Biochemist: This site mixes small hydrophobic side chains with acids and hydroxyls, so a binder has to cover greasy surface without stranding polar groups. The target is a tetratricopeptide repeat protein from Microbulbifer: MNLRYLCANHRQWLIDNTDRAEQAWLDWMERGRMLCEEGNHSEAIPYLGCAFDVAGMLLTREWPSYAVSATRFSDSAAQLMAAYRNQGDEKHHHYLLVGASSVLARQLGDRDKQQLAADCISALYSDGDGKPELLLAGEKPVSHGGASLQLH

The starting design is a 92-residue minibinder: NPGKPSYSSKVFILFFWRQSDELLEKYGDEDLREKVEELRERLKRYIEYRKAGDRVSAAEEKDEMAKIAEKIAEKFGGDSEVEEFIAVVRAL

Folding the sequences together gives this model.
């Protein structure tokens, strides 16, 4: 994936310390989310982009676990995609959808990770059509691998 | 984003429900069941507060969920599946 928001020196500084990287992710996501809630999507993109880059690095290292890092990577991708869509930038939206899904797809062959990886990809494609399905409101089971889920 | 939160709400919810069901089957513990039920209710409220832009109430639900997660960790710490579930709850 060729889209980068962090320069090489900043990436190296963050890679050298996972606690620092995790804190940076938290800070950038909080700022980016606040800007999106205020309608300032163009200002949010640099923050969400930096968070997305960090989330990708943390996912590669599965820090602090695969479930946390995959969830955070998926969240960063979804928020950044939404910000681009709100700016009418369908090219970046599509590029992120395909790129982030490809990263997550690497784990579909791993029995312990495949269900979460598939769920993350499915969530990104739902947001990609601009009509995300929110499981909280429904009692519809979502089933992959023979399990049914109901939300209350 | 038309006011609907997309921050891990779908994938977090699926993982949360799936993992908590597996833990309840594994342990069969009444206290764990009560705590998971409370976590589920608080998560629903957290998401509604986020949709409404009520960041203070959302933060309060998140803090209470973290306290419940800590109590689960005290009783079931050392089980990697429990630790993974708790890590995700804390990372909300």
């Amino acid at each position: 994936m060729n889209l980068r928001y962090l320069c090489a020196n900043h990436r190296q500084w963050l890679i050298d310390n996972t606690d620092r990287a995790e804190q940076a992710w938290l800070d950038w996501m909080e700022r980016g989310r606040m800007l999106c809630e205020e309608g300032n999507h163009s200002e949010a993109i640099p923050y969400l982009g930096c968070a997305f880059d960090v989330a990708g690095m943390l996912l590669t290292r599965e820090w602090p676990s695969y479930a946390v890092s995959a969830t955070r990577f998926s969240d960063s991708a979804a928020q950044l995609m939404a910000a681009y869509r709100n700016q009418g930038d369908e090219k970046h939206h599509h590029y992120l959808l395909v790129g982030a899904s490809s990263v997550l797809a690497r784990q579909l062959g791993d029995r312990d990770k495949q269900q979460l990886a598939a769920d993350c990809i499915s969530a990104l494609y739902s947001d990609g059509d601009g009509k995300p399905e929110l499981l909280l409101a429904g009692e519809k089971p979502v089933s992959h691998g023979g399990a049914s889920l109901q939300l209350h | 984003n038309p006011g609907k939160p997309s921050y891990s709400s779908k994938v977090f919810i699926l993982f949360f429900w799936r993992q908590s069901d597996e833990l309840l089957e594994k342990y069969g513990d009444e206290d764990l069941r009560e705590k998971v039920e409370e976590l589920r209710e608080r998560l629903k409220r957290y998401i509604e507060y986020r949709k409404a832009g009520d960041r203070v109430s959302a933060a309060e639900e998140k803090d209470e969920m973290a306290k419940i997660a800590e109590k689960i960790a005290e009783k079931f710490g050392g089980d990697s599946e429990v630790e993974e579930f708790i890590a995700v709850v804390r990372a909300l």

How do they meet?

Structural biologist: Binder helix 1 lies along target Thr71, Asp75, Asp119 and Ala123, while helix 4 covers target Ala67 and Val68. Binder Arg50 and Arg55 pair with target Glu37, and Arg55 also with Glu30. Nothing here has been made or tested; all structures and outcomes are predictions.

Biochemist: What would you anticipate for binding from L14Y/K51V/R55K?

Structural biologist: A predicted decline. Binder Leu14 rests against target Asp119 and Leu135, Arg55 makes its two salt bridges, and Lys51 has no stable partner. Tyrosine may crowd the leucine's space, but the variant cannot be placed reliably. The starting design remains the incumbent, our best so far.

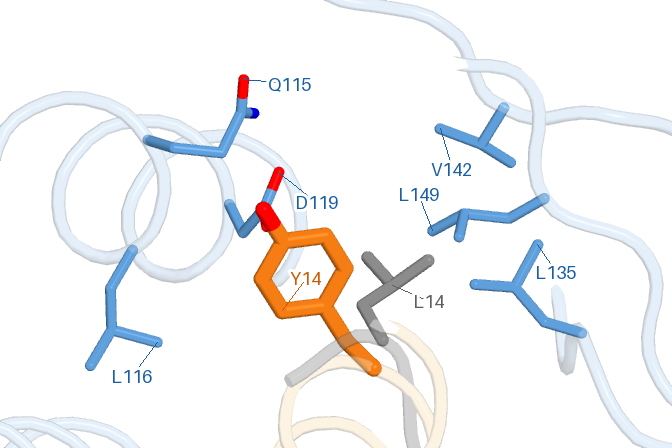
L14Y, with the old side chain gray, the new one orange, and target residues including Asp119 and Leu135 blue. These views use one predicted model apiece and draw its polar contacts as dashes; some don't hold up in repeat predictions, and the text doesn't count them.

Biochemist: Is I13M/K44G/R50K predicted to strengthen or weaken binding?

Structural biologist: To weaken it. Binder Ile13 touches target Leu136, and Arg50 pairs with target Glu37. Binder Lys44 holds no contact, though glycine there could loosen helix 2. No dependable arrangement emerges to separate these effects.

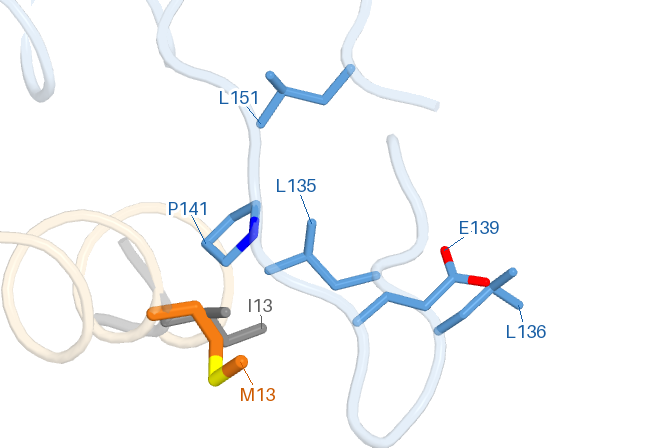
I13M beside target Leu135 and Leu136.

Biochemist: Is S6K/R55E a gain-of-affinity change?

Structural biologist: No, predicted affinity is about level. Reversing the charge at binder position 55 removes both salt bridges. However, the binder shifts: Lys6 meets target Glu37, where serine only grazed the target, and binder Lys10 hydrogen-bonds to target Ser126. These may compensate, but neither swap is kept.

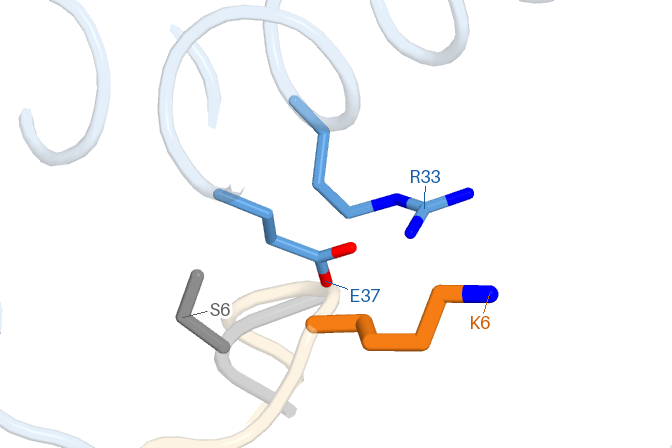
S6K with target Arg33 and Glu37.

Biochemist: Is W17N/A91E predicted to improve on the incumbent?

Structural biologist: No, it is a large setback, with no trustworthy placement. Binder Ala91 sits against target Val68, a hydrophobic neighbor that probably suits glutamate poorly. Binder Trp17 has no consistent contact, but its loss could also contribute.

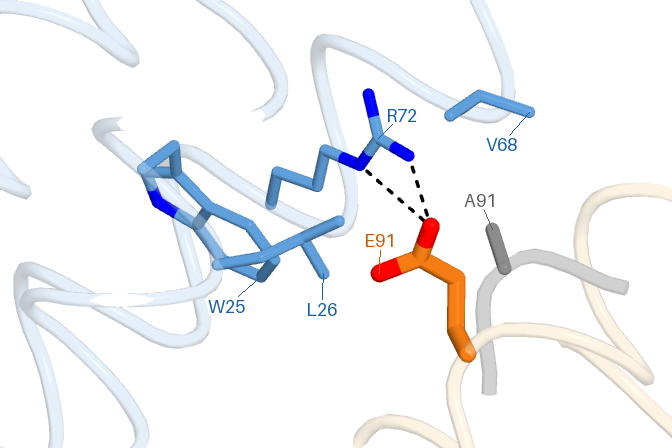
A91E near target Val68 and Arg72.

Biochemist: If we introduce S6V/R18Q, should we expect improvement?

Structural biologist: No, expect a decline. Binder Ser6 is peripheral, but Arg18 leans on target Gln115 and forms a salt bridge with Asp119. Neutral glutamine cannot supply that charge, a plausible cost, although the variant's position is uncertain.

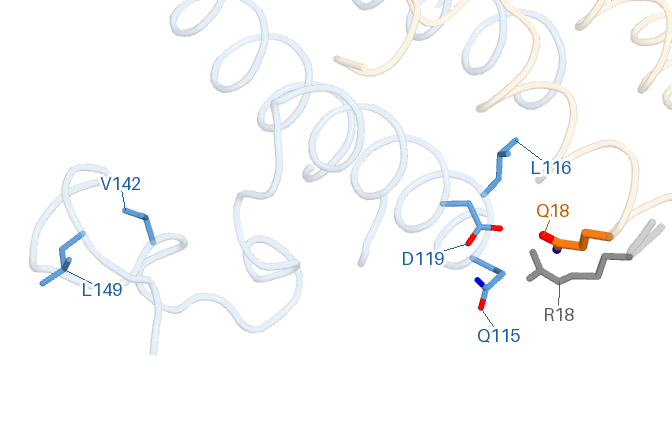
R18Q near target Gln115 and Asp119.

Biochemist: What outcome would you anticipate from I13M/R18H/R50F?

Structural biologist: Weaker predicted binding. Besides altering the contact with target Leu136, this step removes the arginines facing target Asp119 and Glu37. Mostly neutral histidine and nonpolar phenylalanine seem poor partners for acids, but there is no reliable complex to confirm that.

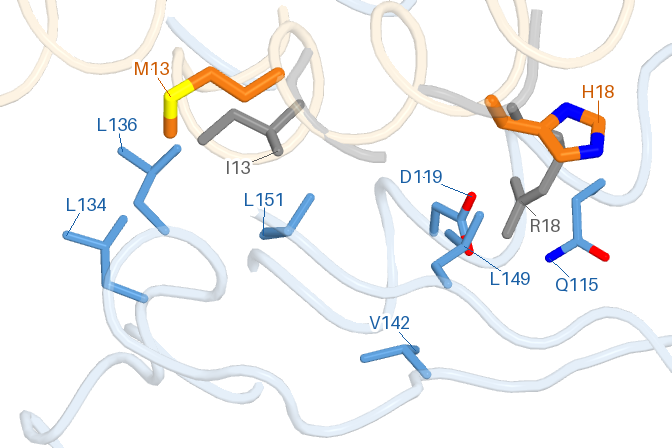
R18H and I13M with target Gln115, Asp119 and Leu136.

Biochemist: Does K44R/R50Q strengthen or weaken predicted binding?

Structural biologist: Neither, so the incumbent stays. Both bridges to target Glu37 disappear as the binder moves. In exchange, binder Arg44 reaches target Leu136, and binder Tyr7 gains target Ala78, Ala123 and Leu124. New packing apparently can offset those ion pairs.

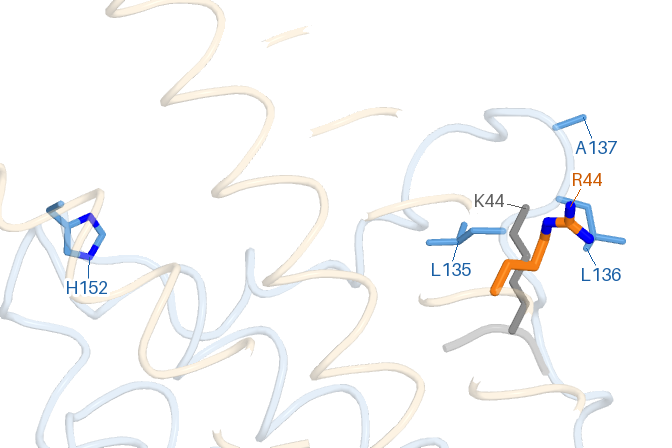
K44R beside target Leu135 and Leu136.

Biochemist: Does K44F/R55Q gain affinity?

Structural biologist: No, computed affinity falls. Glutamine gives up the charge facing target Glu30 and Glu37, yet the binder tolerates glutamate there alongside S6K, so lost bridges are an incomplete explanation. Phenylalanine at binder position 44 may contribute, but the geometry is unresolved.

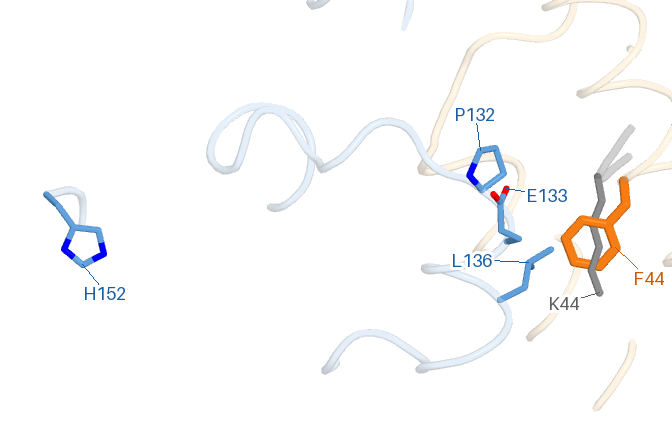
K44F near target Pro132, Glu133 and Leu136.

Biochemist: Is I13V/R18N/V88E predicted to beat the incumbent?

Structural biologist: No, it falls far behind and finds no convincing fit. Binder Val88 covers target Ala67 and Val68, where burying a carboxylate would probably be costly. The binder also shortens Ile13 beside target Leu136 and loses the arginine facing Asp119, so the blame may be shared.

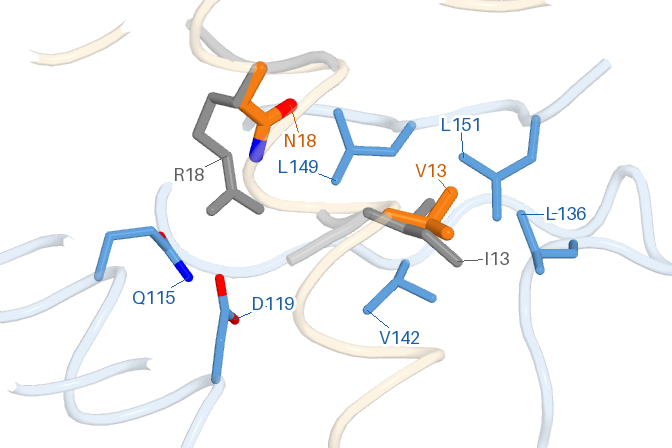
R18N and I13V with target Gln115, Asp119 and Leu136.

Biochemist: Should we expect Y7H/E84Q/V88P to help?

Structural biologist: No, expect weaker binding. Binder Tyr7 lies against target Arg33 and Asp75, while binder Glu84 hydrogen-bonds to target Ser65 and the Ala67 backbone. Proline at 88 lacks a backbone NH and could distort helix 4 beside those bonds. Without a credible pose, that remains inference.

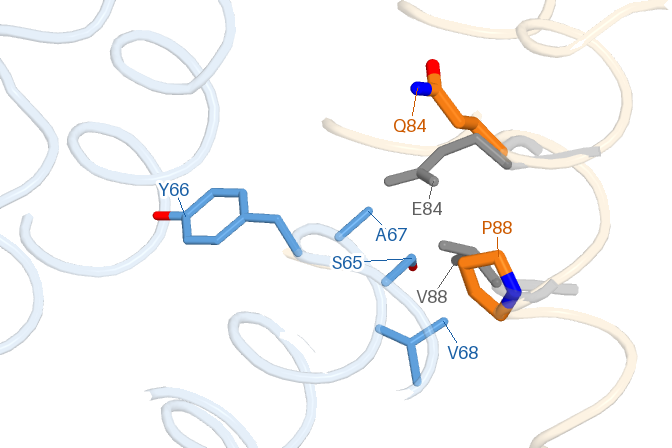
E84Q and V88P beside target Ser65, Ala67 and Val68.

Biochemist: What would you anticipate from S6G/I13V?

Structural biologist: Essentially no predicted change, and neither swap is retained. Binder Gly6 gives up serine's glancing contacts, and Val13 no longer holds target Leu136. Neither contact appears essential.

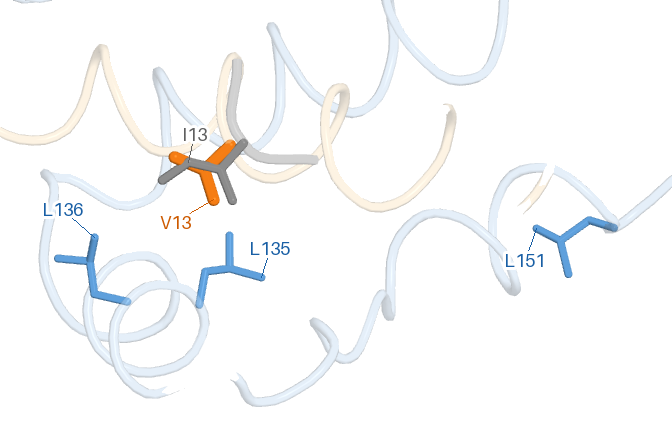
I13V near target Leu135 and Leu136.

Biochemist: Is Y7K/F12L/L24V predicted to strengthen or weaken binding?

Structural biologist: To strengthen it greatly, making this the new incumbent. Binder position 7 leaves target Arg33 and Asp75 for Ala123 and Ser126. Binder Leu12 keeps phenylalanine's contact with target Thr71 and adds Ala67, while position 24 has no lasting contact before or after.

Trading two aromatic rings for slimmer side chains may let helix 1 settle differently. Binder Ser8 gains a hydrogen bond to target Ser74, and binder Ala87 reaches target Pro64, though contacts with target Gln115, Cys120 and Leu136 are lost.

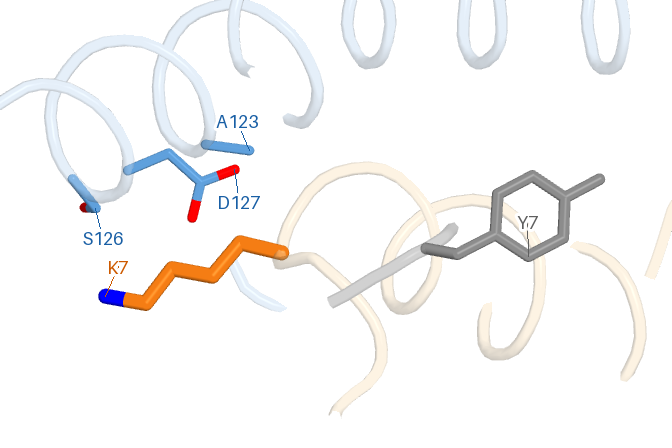
Y7K with target Ala123, Ser126 and Asp127.

Biochemist: On that background, does S8M/V11A/R55K raise affinity?

Structural biologist: No, predicted affinity drops sharply. Binder Met8 loses serine's hydrogen bond to target Ser74 and its contact with Asp75. Binder Ala11 only brushes target Thr71 and Asp119, which valine sits against. Position 55 is disengaged with either side chain, so the helix 1 swaps are the likelier causes.

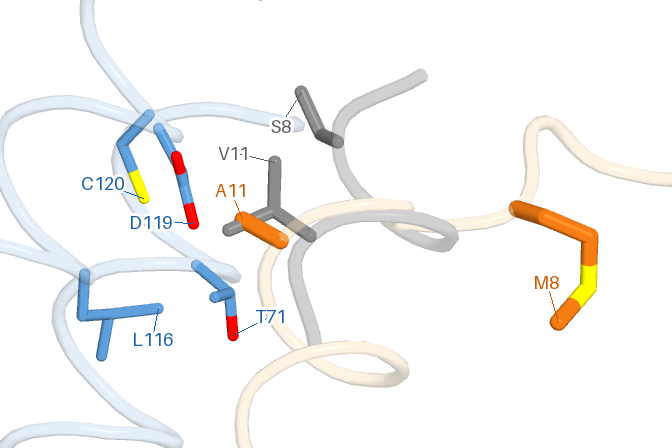
S8M and V11A with target Thr71, Leu116, Asp119 and Cys120.

Biochemist: Is K7Y/L12F predicted to improve on the incumbent?

Structural biologist: No, it is a long way backward. Binder Tyr7 loses lysine's contacts with target Ala123 and Ser126, and binder Phe12 keeps only target Thr71. The Ser8 hydrogen bond and Ala87 contact vanish too. Because binder Val24 remains, this reversal suggests that the earlier gain depends on Lys7, Leu12 or both.

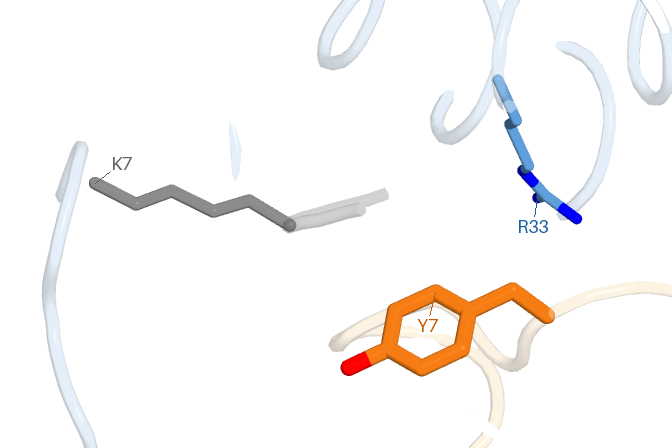
K7Y with target Arg33.

Biochemist: If we introduce P5L/F15Y, should we expect a better binder?

Structural biologist: Yes, improvement is expected, and both swaps carry forward. Binder Tyr15 keeps target Ala67 but releases Leu116, and loop position 5 has no settled contact either way. As the binder shifts, its Trp17 meets target Leu149, while its Arg18 loses the bridge to target Asp119. The new hydrophobic contact may help, but neither swap can take sole credit.

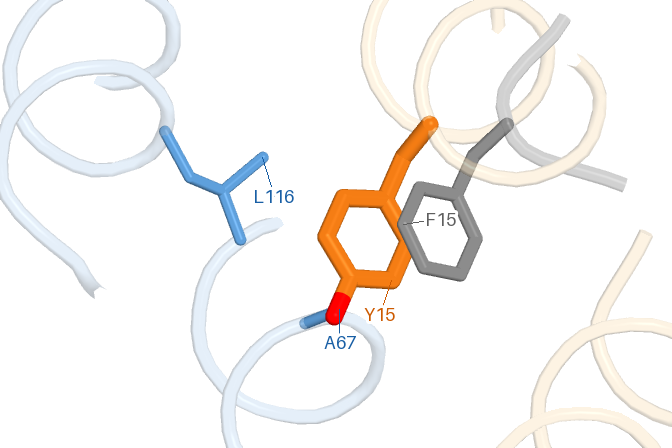
F15Y with target Ala67 and Leu116.

Biochemist: What would you anticipate from S8Y/W17S/A91W?

Structural biologist: A steep predicted decline. Binder Tyr8 touches more of the target, but trades serine's hydrogen bonds to target Ser74 and the Asp75 backbone for backbone bonds at Ala123 and Leu124. Binder Ser17 loses target Leu149, and binder Trp91 adds target Arg72 to Val68. The added bulk may displace the binder, whose Lys7 loses a backbone hydrogen bond to target Asp127.

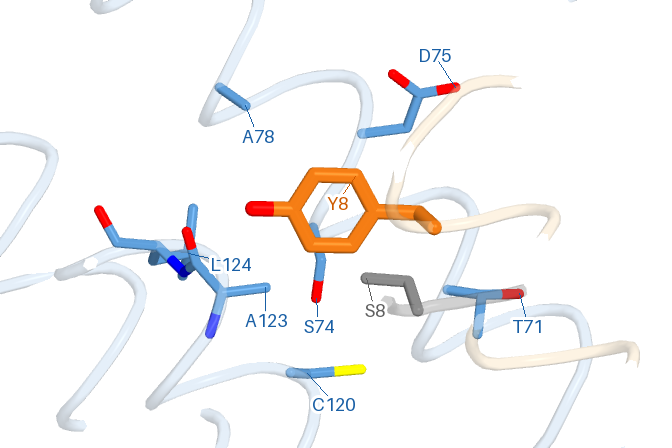
S8Y among target Ser74, Asp75, Ala123 and Leu124.

Biochemist: Which design comes out best overall?

Structural biologist: The one carrying P5L/Y7K/F12L/F15Y/L24V, predicted to bind far better than the start and with a confidently modelled interface: NPGKLSKSSKVLILYFWRQSDELVEKYGDEDLREKVEELRERLKRYIEYRKAGDRVSAAEEKDEMAKIAEKIAEKFGGDSEVEEFIAVVRAL

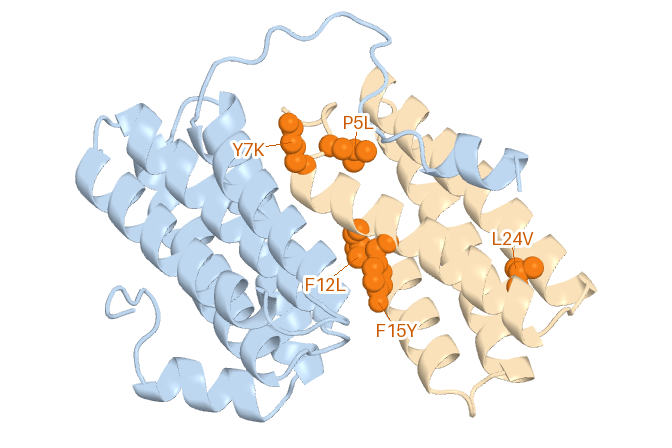
The whole final complex, with the target pale blue, the binder pale orange, and side chains that differ from the start as orange spheres.

Biochemist: So what does this target want from a binder?

Structural biologist: The predictions favor a closely fitting helix 1. Near its start, flexible, polar Lys7 hydrogen-bonds to target Ser126 and Asp127, and small Ser8 bonds to target Ser74 and Asp75. Aliphatic Val11 and Leu12 on the binder cover target Thr71. Farther along, binder aromatics Tyr15 and Trp17 meet target Ala67 and Leu149, respectively.

On helix 4, they favor keeping Glu84 against target Ser65, with small, nonpolar Ala87 and Ala91 against target Pro64 and Val68. Salt bridges look more negotiable, although binder Arg55 pairs with target Glu30 in the best design.

They argue against restoring both aromatics at binder positions 7 and 12, enlarging 8 or 91, shrinking 11 or 17, putting glutamate at 88 or 91, or placing proline in helix 4. Every step combines swaps, so each of these single-position preferences remains an inference.